User: The target is the archaeal large ribosomal subunit protein uL13.

Target sequence: MKVALMSEQSITVFDADGMIAGRLAAKMAKAALMGNHVVVVNVEKAIITGDRRTVIDAYKTKREIRNSANPTKGPFHEKRPDRMFRRMVRGMLPWSTPRARAAYKRVRVFIGVPGEFAGNEKTVLEDSRYRSPRRKHVTMGDLSHELGWTGLEVA

Starting nanobody, numbered sequentially along the chain: EVQLVESGGGLVQPGGSLRLSCAASGFIFEWFFMSWVRQAPGKGLEWVATITGGSAYKDYVDSVKGRFTISRDNAKKSLYLQMNSLRAEDTAVYYCARGGFQSDYFDYRGQGTLVTVSS

Computed backbone of the complex, before any changes:
């Protein structure tokens, strides 16, 4: 098993489809701290484990508490799945250091697959993969929609 | 409203093949895992297979591994089940379901398509 990503200047494209968001975010934080440029695609297809309603309700509750506790941070709530995931990565970096801030800039997150990365080989991290069809989950796309993201119409 | 419509069932001899289809509408198809479940006469629902939104991961019940292949076409909002080397015990009504194993609780399955494997 590889214990580290290759070269500090290479761009590695990771496919989030079927990946547990928190585990994937931790791996992206580590890779970025090592100097790697990481791109995450299909982030709306990543998952959070747990009962759908319970997870959604917990996110709604947490977002309300955070707004009340610190209104001077602005009213911005991350509703988009790409911004939610990128914020997860930030939460796993030692933010007080310039090294962590530089690492965060090396992390790019996308809904779907942008054209500029369509030809790239997509890396799948097996230890972040959802492994059981019986485990309850919600995708980040579905969660984002329930939190108020309206960027896509239902077909 | 979520709609799932299955098709492709029929009568087939043992060892034969069928391809089931499911047309989906009323939701963002690629945001959901999709599954096939089946119900044999006089029995409860059995999970058959699940596929992730982008098809990066697929899993199957042991009894169908190597014989059935789940797939999806997100552009066409369609789910498929290729069934090869069919056996009498595969006889069932097959349902397309949204989500993993949780499909048992939903009007998020269709009315089903009957597959009969008989000599």
């Amino acid at each position: 098993m590889k214990v580290a990503l290759m070269s500090e200047q290479s761009i590695t494209v990771f496919d989030a489809d079927g990946m547990i968001a928190g585990r994937l975010a931790a791996k992206m934080a580590k890779a970025a701290l090592m100097g790697n440029h990481v791109v995450v695609v299909n982030v709306e297809k990543a998952i959070i484990t747990g009962d759908r309603r319970t997870v959604i309700d917990a996110y709604k509750t947490k977002r309300e508490i955070r707004n009340s506790a610190n209104p001077t941070k602005g009213p911005f709530h991350e509703k988009r799945p790409d911004r939610m995931f990128r914020r997860m990565v930030r939460g796993m970096l030692p933010w007080s250091t310039p090294r962590a801030r530089a690492a965060y800039k090396r992390v790019r997150v996308f809904i779907g697959v942008p054209g500029e990365f369509a030809g790239n080989e997509k890396t799948v991290l097996e230890d972040s993969r959802y492994r059981s069809p019986r485990r309850k989950h919600v995708t980040m796309g579905d969660l984002s929609h329930e939190l108020g993201w309206t960027g896509l119409e239902v077909a | 409203e979520v709609q799932l419509v299955e098709s492709g069932g029929g009568l087939v001899q043992p060892g034969g093949s069928l391809r089931l289809s499911c047309a989906a509408s009323g939701f963002i198809f690629e945001w959901f895992f999709m599954s096939w479940v089946r119900q044999a006469p006089g029995k409860g629902l059995e999970w058959v297979a699940t596929i992730t939104g982008g098809s990066a991961y697929k899993d199957y019940v042991d009894s169908v591994k190597g014989r059935f292949t789940i797939s999806r076409d997100n552009a066409k909002k369609s789910l498929y089940l290729q069934m090869n080397s069919l056996r009498a015990e595969d006889t069932a009504v097959y349902y397309c379901a949204r989500g993993g194993f949780q499909s048992d609780y939903f009007d998020y399955r269709g009315q089903g398509t009957l597959v009969t494997v008989s000599s």

All structures and binding effects here are computed predictions, with no experimental measurement behind them.

What happens with G to K at position 54 and A to N at position 56, in the binder's CDR2?

Advisor: Predicted binding is far weaker, so the starting design remains the parent. The binder's G54 and A56 both make backbone hydrogen bonds to target D17, and A56 makes another to target R129. The mutant cannot be placed reliably. Larger side chains may disturb this loop, though the two effects cannot be separated.

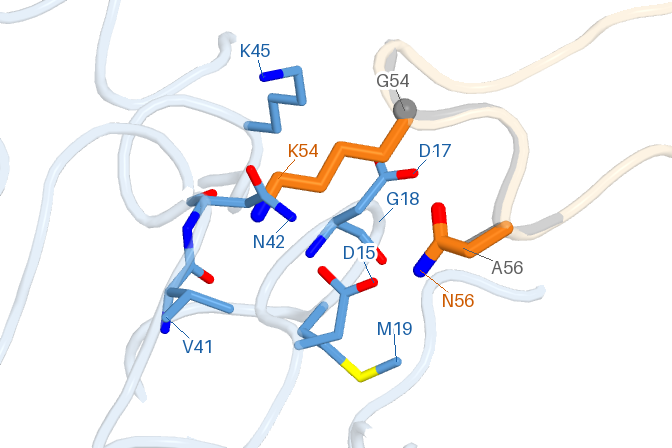
G to K at position 54 and A to N at position 56, overlaid on the parent's pose near target D17 and K45, with old side chains gray, new ones orange and target residues blue. Throughout, dashed lines are the polar contacts of just the one model drawn; some don't hold up in repeat predictions, and the text doesn't count them.

User: What about F to I at position 27 in CDR1, with Y to F at position 57 in CDR2?

Advisor: Predicted binding is improved, and this mutant becomes the parent. Binder position 27 gives up a glancing contact with target V154 and A155. Position 57 still lies against target R129 and now meets P133, a nonpolar surface that may suit a ring without a hydroxyl.

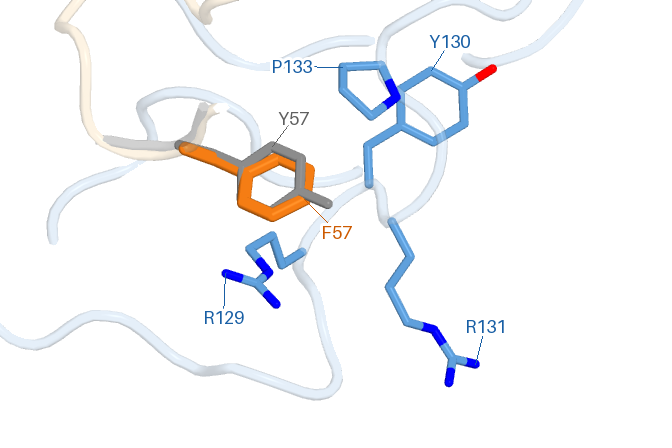
Y to F at position 57, beside target R129, Y130 and P133.

User: And I to F at position 27, restoring the original residue?

Advisor: This is a predicted gain and is carried forward. The binder's I27 has no lasting contact and F27 only grazes target A155, so direct contacts explain little. The new parent differs from the start only by Y to F at position 57, which isolates that substitution as favorable.

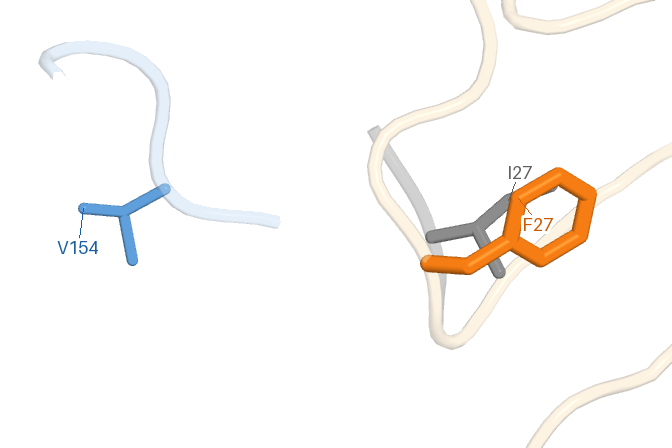
I to F at position 27, near target V154.

User: Suppose each CDR changes: F to N at position 33, T to I at position 52 and S to T at position 103.

Advisor: The predicted loss is large, and the parent stays. The binder's F33 rests against target G18, I47, Y130 and H137, its T52 hydrogen-bonds to target D17, and its S103 has no regular partner. No dependable pose emerges for the mutant. Losing the ring at 33 or the hydroxyl at 52 could be responsible.

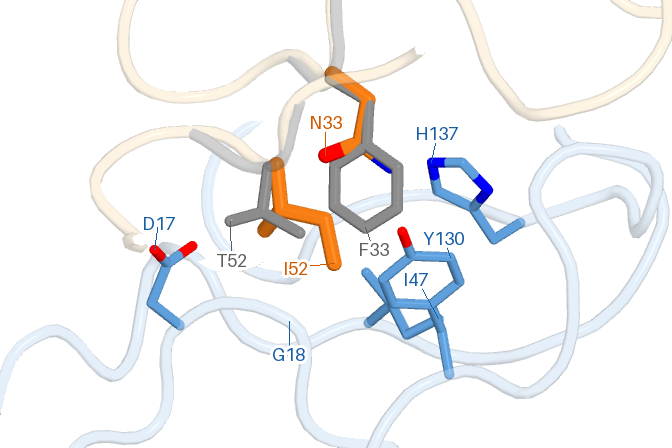
F to N at position 33 and T to I at position 52, overlaid on the parent's pose near target D17, I47 and H137.

User: How about D to P at position 59 in CDR2, with F to E at position 101 in CDR3?

Advisor: Predicted binding is reduced, so neither is kept. Proline retains the contact with target P133 but loses aspartate's salt bridge to R129 and hydrogen bond to Y130. The binder's E101 trades packing against target R134 for a salt bridge to K136, while also approaching the negatively charged D51. Either the lost polar bonds or this repulsion may outweigh the new bridge.

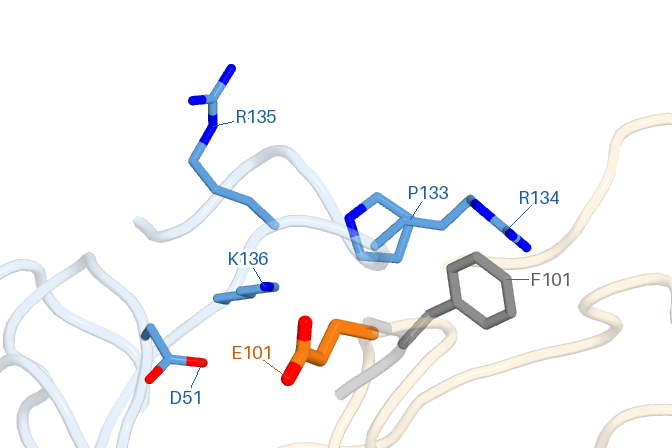
F to E at position 101, among target D51, R134 and K136.

User: What comes of T to R at position 52, F to W at position 57 and F to M at position 101?

Advisor: This mutant is far inferior by the score and is dropped. In the parent, T52 bonds to target D17, F57 covers target G18, M19, V124, R129 and Y130, and F101 leans on target R134. The mutant's placement is uncertain, so crowding by the two larger CDR2 residues is only a possible explanation.

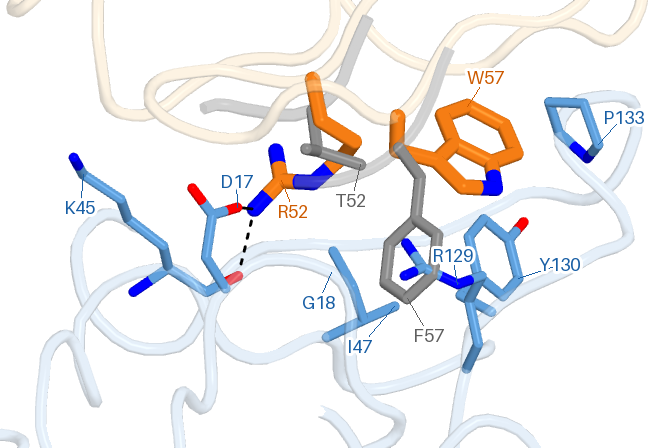
T to R at position 52 and F to W at position 57, with target D17, G18, R129 and Y130.

User: And F to G at position 33, with Q to Y at position 102 in CDR3?

Advisor: Predicted binding is much weaker, leaving the parent in place. Glycine removes the ring that meets target I47 and H137, while tyrosine replaces a glutamine lying against target K136. There is no trustworthy pose to inspect. The missing ring is a plausible cause, but it is not tested alone.

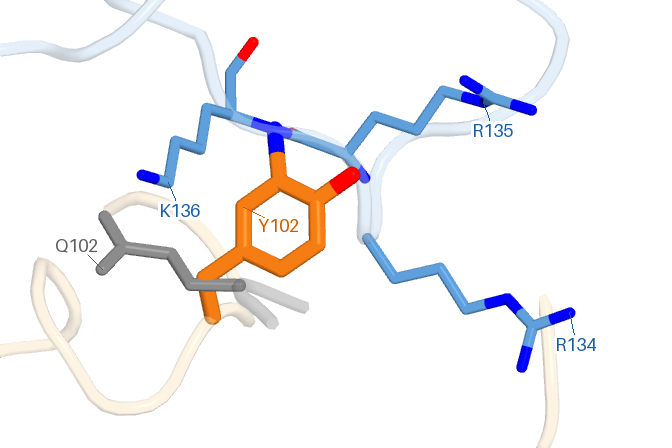
Q to Y at position 102, near target R134, R135 and K136.

User: What does F to L at position 32 in CDR1 do by itself?

Advisor: It is expected to reduce affinity, so the binder keeps F32. Both side chains touch target D142, but with leucine the neighboring binder F33 exchanges target G18 and Y130 for P133 and T139. The ring at 32 may therefore help position the surrounding loop.

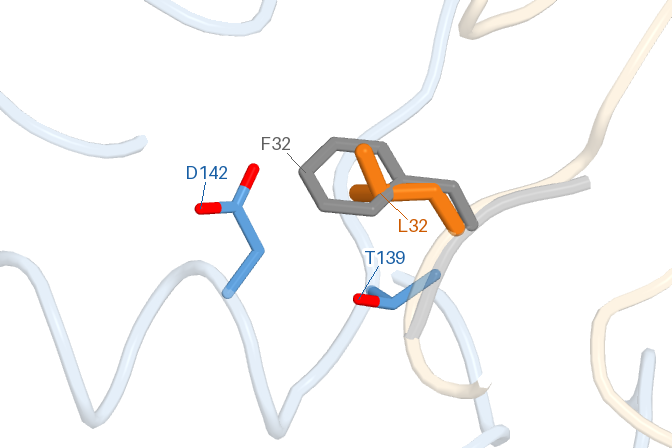
F to L at position 32, beside target T139 and D142.

User: What about W to L at position 31 in CDR1, plus S to G at position 103 and Y to R at position 105 in CDR3?

Advisor: Predicted binding is stronger, and all three enter the parent. Leucine preserves the backbone hydrogen bond to target T139 and the packing against E44 and G141, swapping H145 and W149 for the nonpolar L152. The binder's I28 picks up target H145. Neither CDR3 position has a stable contact before or after, but the credit cannot be assigned to one substitution.

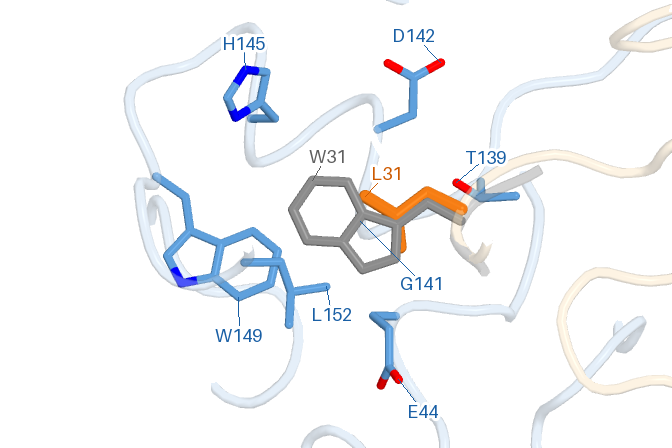
W to L at position 31, among target E44, G141, H145 and L152.

User: How does T to L at position 50, in CDR2, fare?

Advisor: It gives a predicted loss and is left out. Threonine and leucine both sit against target P133, and the binder's G26 even gains a backbone hydrogen bond with target A155. The contacts do not account for this result.

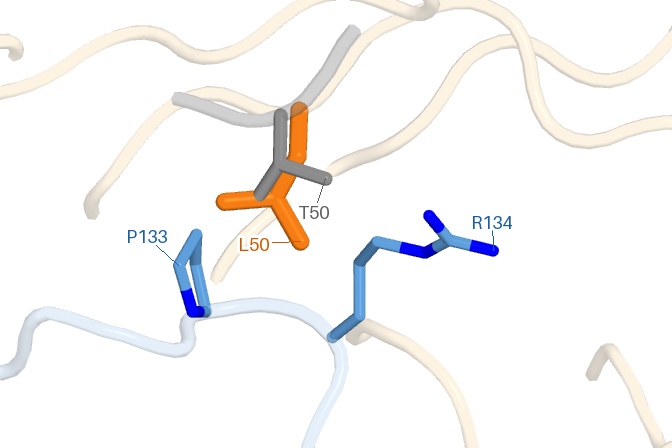
T to L at position 50, next to target P133 and R134.

User: And F to Y at position 27, with A to F at position 56?

Advisor: Predicted binding is weaker, so the parent stands. The binder's Y27 turns a faint contact into a backbone hydrogen bond with target A155. Its F56 holds on to target D17 and spreads over D15, M19 and V124. The cause of the loss is unclear, and added contacts evidently do not guarantee a better prediction.

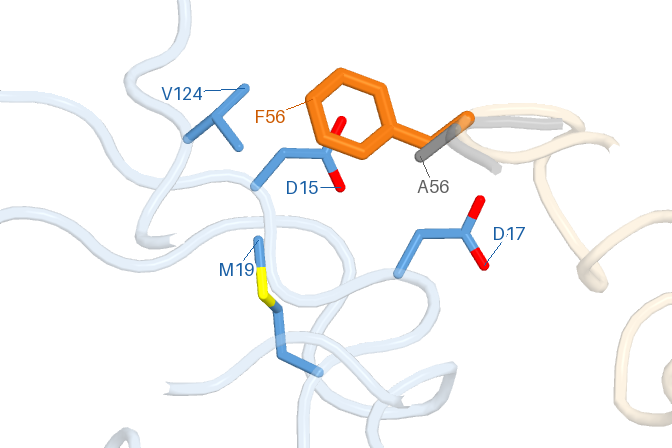
A to F at position 56, with target D15, D17, M19 and V124.

User: What follows from F to Y at position 32, F to Q at position 33 and, in CDR2, K to T at position 58?

Advisor: Predicted binding is sharply reduced, and none is retained. The binder's Y32 adds a hydrogen bond to target D142, and position 58, previously without a partner, brushes target R129. Glutamine at 33 touches target P133 and H137 but loses G18, I47 and Y130. This again suggests that the site prefers a nonpolar ring.

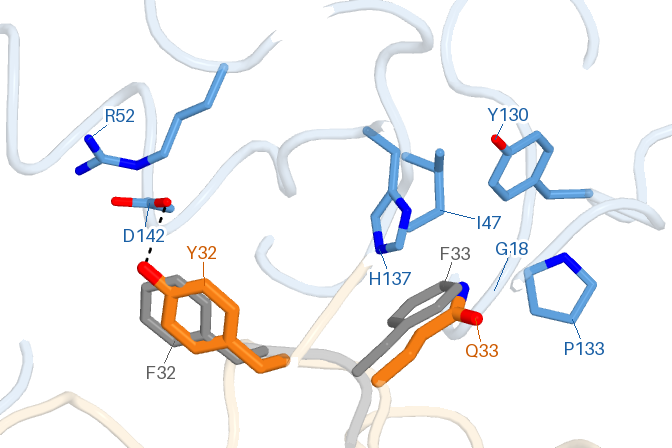
F to Y at position 32 and F to Q at position 33, near target I47, H137 and D142.

User: How about L to N at position 31, with F to W at position 101?

Advisor: Predicted binding is essentially unchanged, and the parent is kept. Asparagine retains the backbone bond to target T139 and loses E44 and L152, but it hydrogen-bonds to the G141 backbone and touches D142. Tryptophan replaces packing against target R134 with a backbone hydrogen bond. Both binder positions seem tolerant, although opposing effects could be canceling.

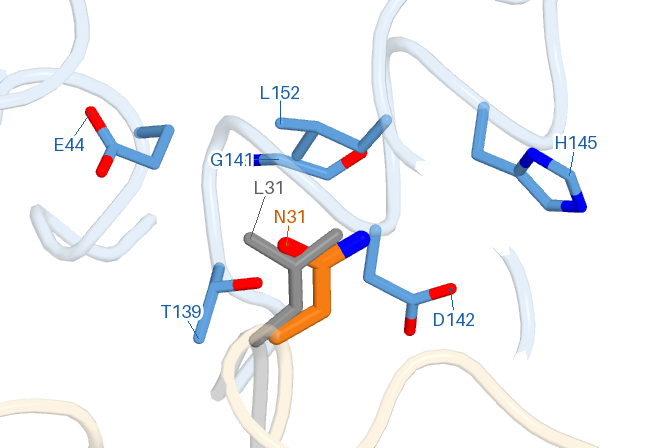
L to N at position 31, beside target T139, G141 and D142.

User: What about G to Y at position 54 alone?

Advisor: That is expected to reduce affinity greatly, so glycine stays. The parent's G54 bonds through its backbone to target D17, whereas the mutant finds no convincing pose. This isolates position 54 as sensitive and agrees with the earlier mutant carrying lysine there. The loop probably needs glycine's small size or backbone freedom.

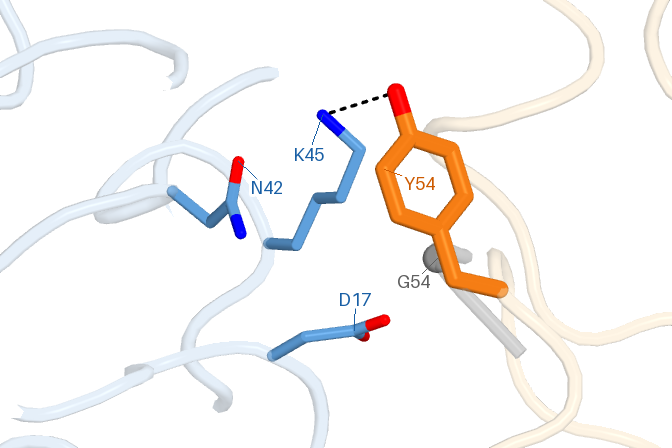
G to Y at position 54, near target D17, N42 and K45.

User: And D to L at position 107, in CDR3?

Advisor: The mutant is about level by the score and is not adopted. Neither residue engages the target consistently, which may be why removing the charge matters little. A new backbone bond between binder Q102 and target R134 brings no clear advantage.

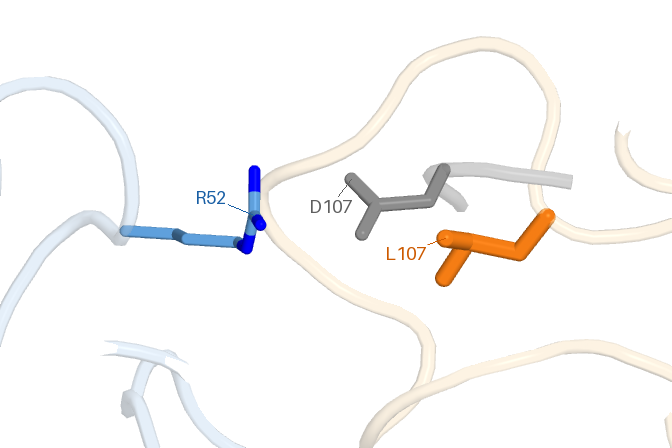
D to L at position 107, with target R52.

User: What if I to H at position 28, in CDR1, accompanies F to W at position 101?

Advisor: Predicted binding is about the same, so the parent carries on. Like isoleucine, histidine lies against target H145, L152, E153 and V154, and it adds a hydrogen bond to the E153 backbone. Tryptophan keeps the packing against target R134 and adds a backbone bond. The new bonds may merely repay the cost of taking polar groups out of water.

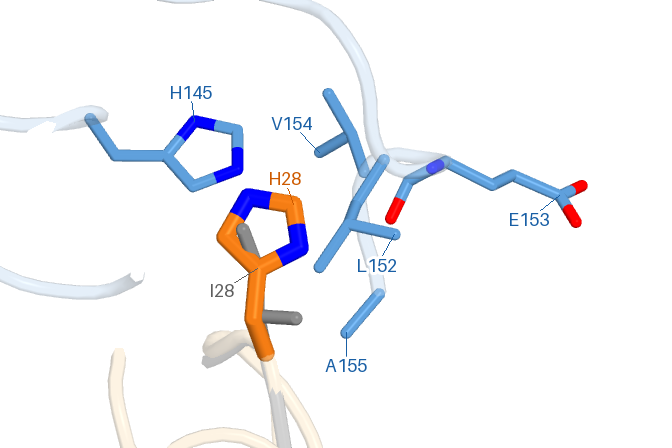
I to H at position 28, among target H145, L152, E153 and V154.

User: What about F to Y at position 33, G to S at position 53 and F to I at position 57?

Advisor: A large predicted loss results, and the mutant is set aside. The binder's Y33 loses target G18 and Y130, while its I57 loses target G18, M19 and V124, though both reach P133. In CDR2, positions 52, 53 and 55 all stop hydrogen-bonding to target D17. That disruption probably matters, but any of the substitutions could contribute.

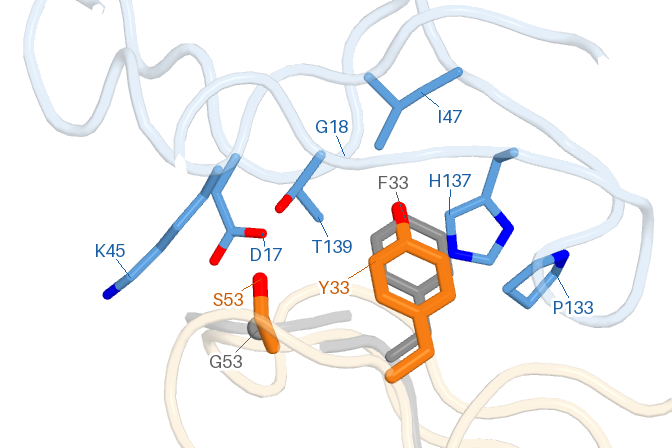
F to Y at position 33 and G to S at position 53, near target D17, I47 and H137.

User: And E to D at position 30 in CDR1, with K to S at position 58?

Advisor: The pair is expected to enhance affinity, and both are kept. The binder's E30 only skims target K45 and L152, the shorter D30 skims just K45, and position 58 has no persistent contact either way. Elsewhere, binder F33 gains target T139, binder T50 gains target R134, and the binder's G103 backbone bonds to target D51. The benefit may be indirect, and neither substitution is isolated.

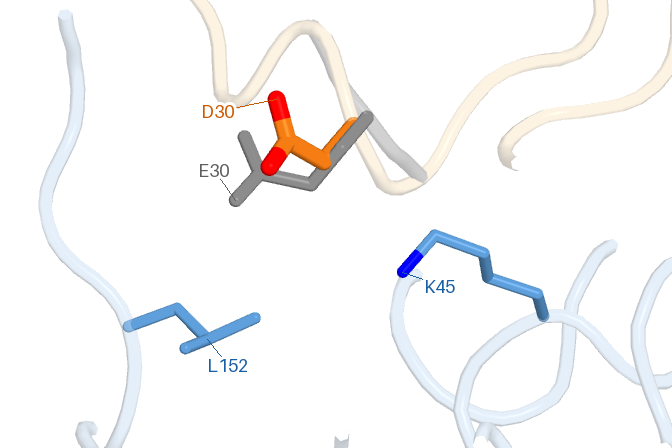
E to D at position 30, near target K45 and L152.

User: Which design is best overall?

Advisor: It is that latest mutant, with predicted binding far stronger than the start's and a confidently modelled interface. It carries E to D at position 30, W to L at position 31, Y to F at position 57, K to S at position 58, S to G at position 103 and Y to R at position 105.

Final sequence: EVQLVESGGGLVQPGGSLRLSCAASGFIFDLFFMSWVRQAPGKGLEWVATITGGSAFSDYVDSVKGRFTISRDNAKKSLYLQMNSLRAEDTAVYYCARGGFQGDRFDYRGQGTLVTVSS

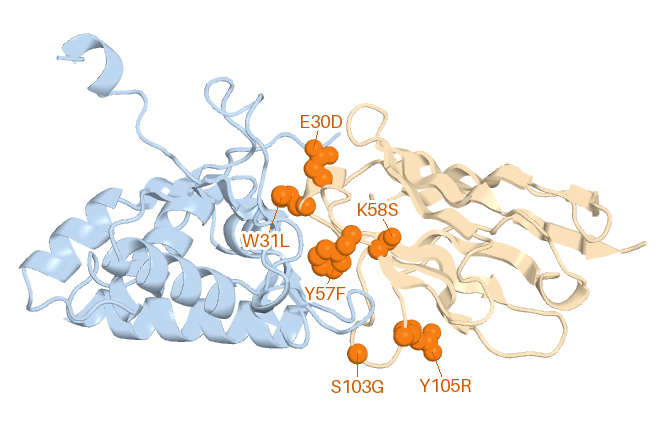
The final complex, with the target pale blue, the binder pale orange and side chains that differ from the start as orange spheres.

User: What does this target want from a binder?

Advisor: The predictions favor a compact CDR2 around target D17, with a hydrogen bond from binder T52 and backbone bonds from small residues at 53 to 56, especially glycine at 54. They prefer phenylalanine to tyrosine at 57, against target G18, R129 and P133, and to leucine at 32, against target D142. Phenylalanine at 33 appears important against target I47 and H137, although it is only ever replaced alongside other residues.

Around this core, the favored binder places T50 and D59 on target P133, and the nonpolar I28 and L31 by target L152. Its F101 and G103 make backbone bonds, the first to target R134 and the second to target D51 and K136. Binder positions 28, 31 and 107 seem to allow some variety, as does an exchange of aromatic rings at 101.

The predictions argue against bulk at binder position 54 and leucine at 32 or 50. Less directly, they also disfavor replacing the binder's F33 or T52, or putting a negative charge at 101 near target D51.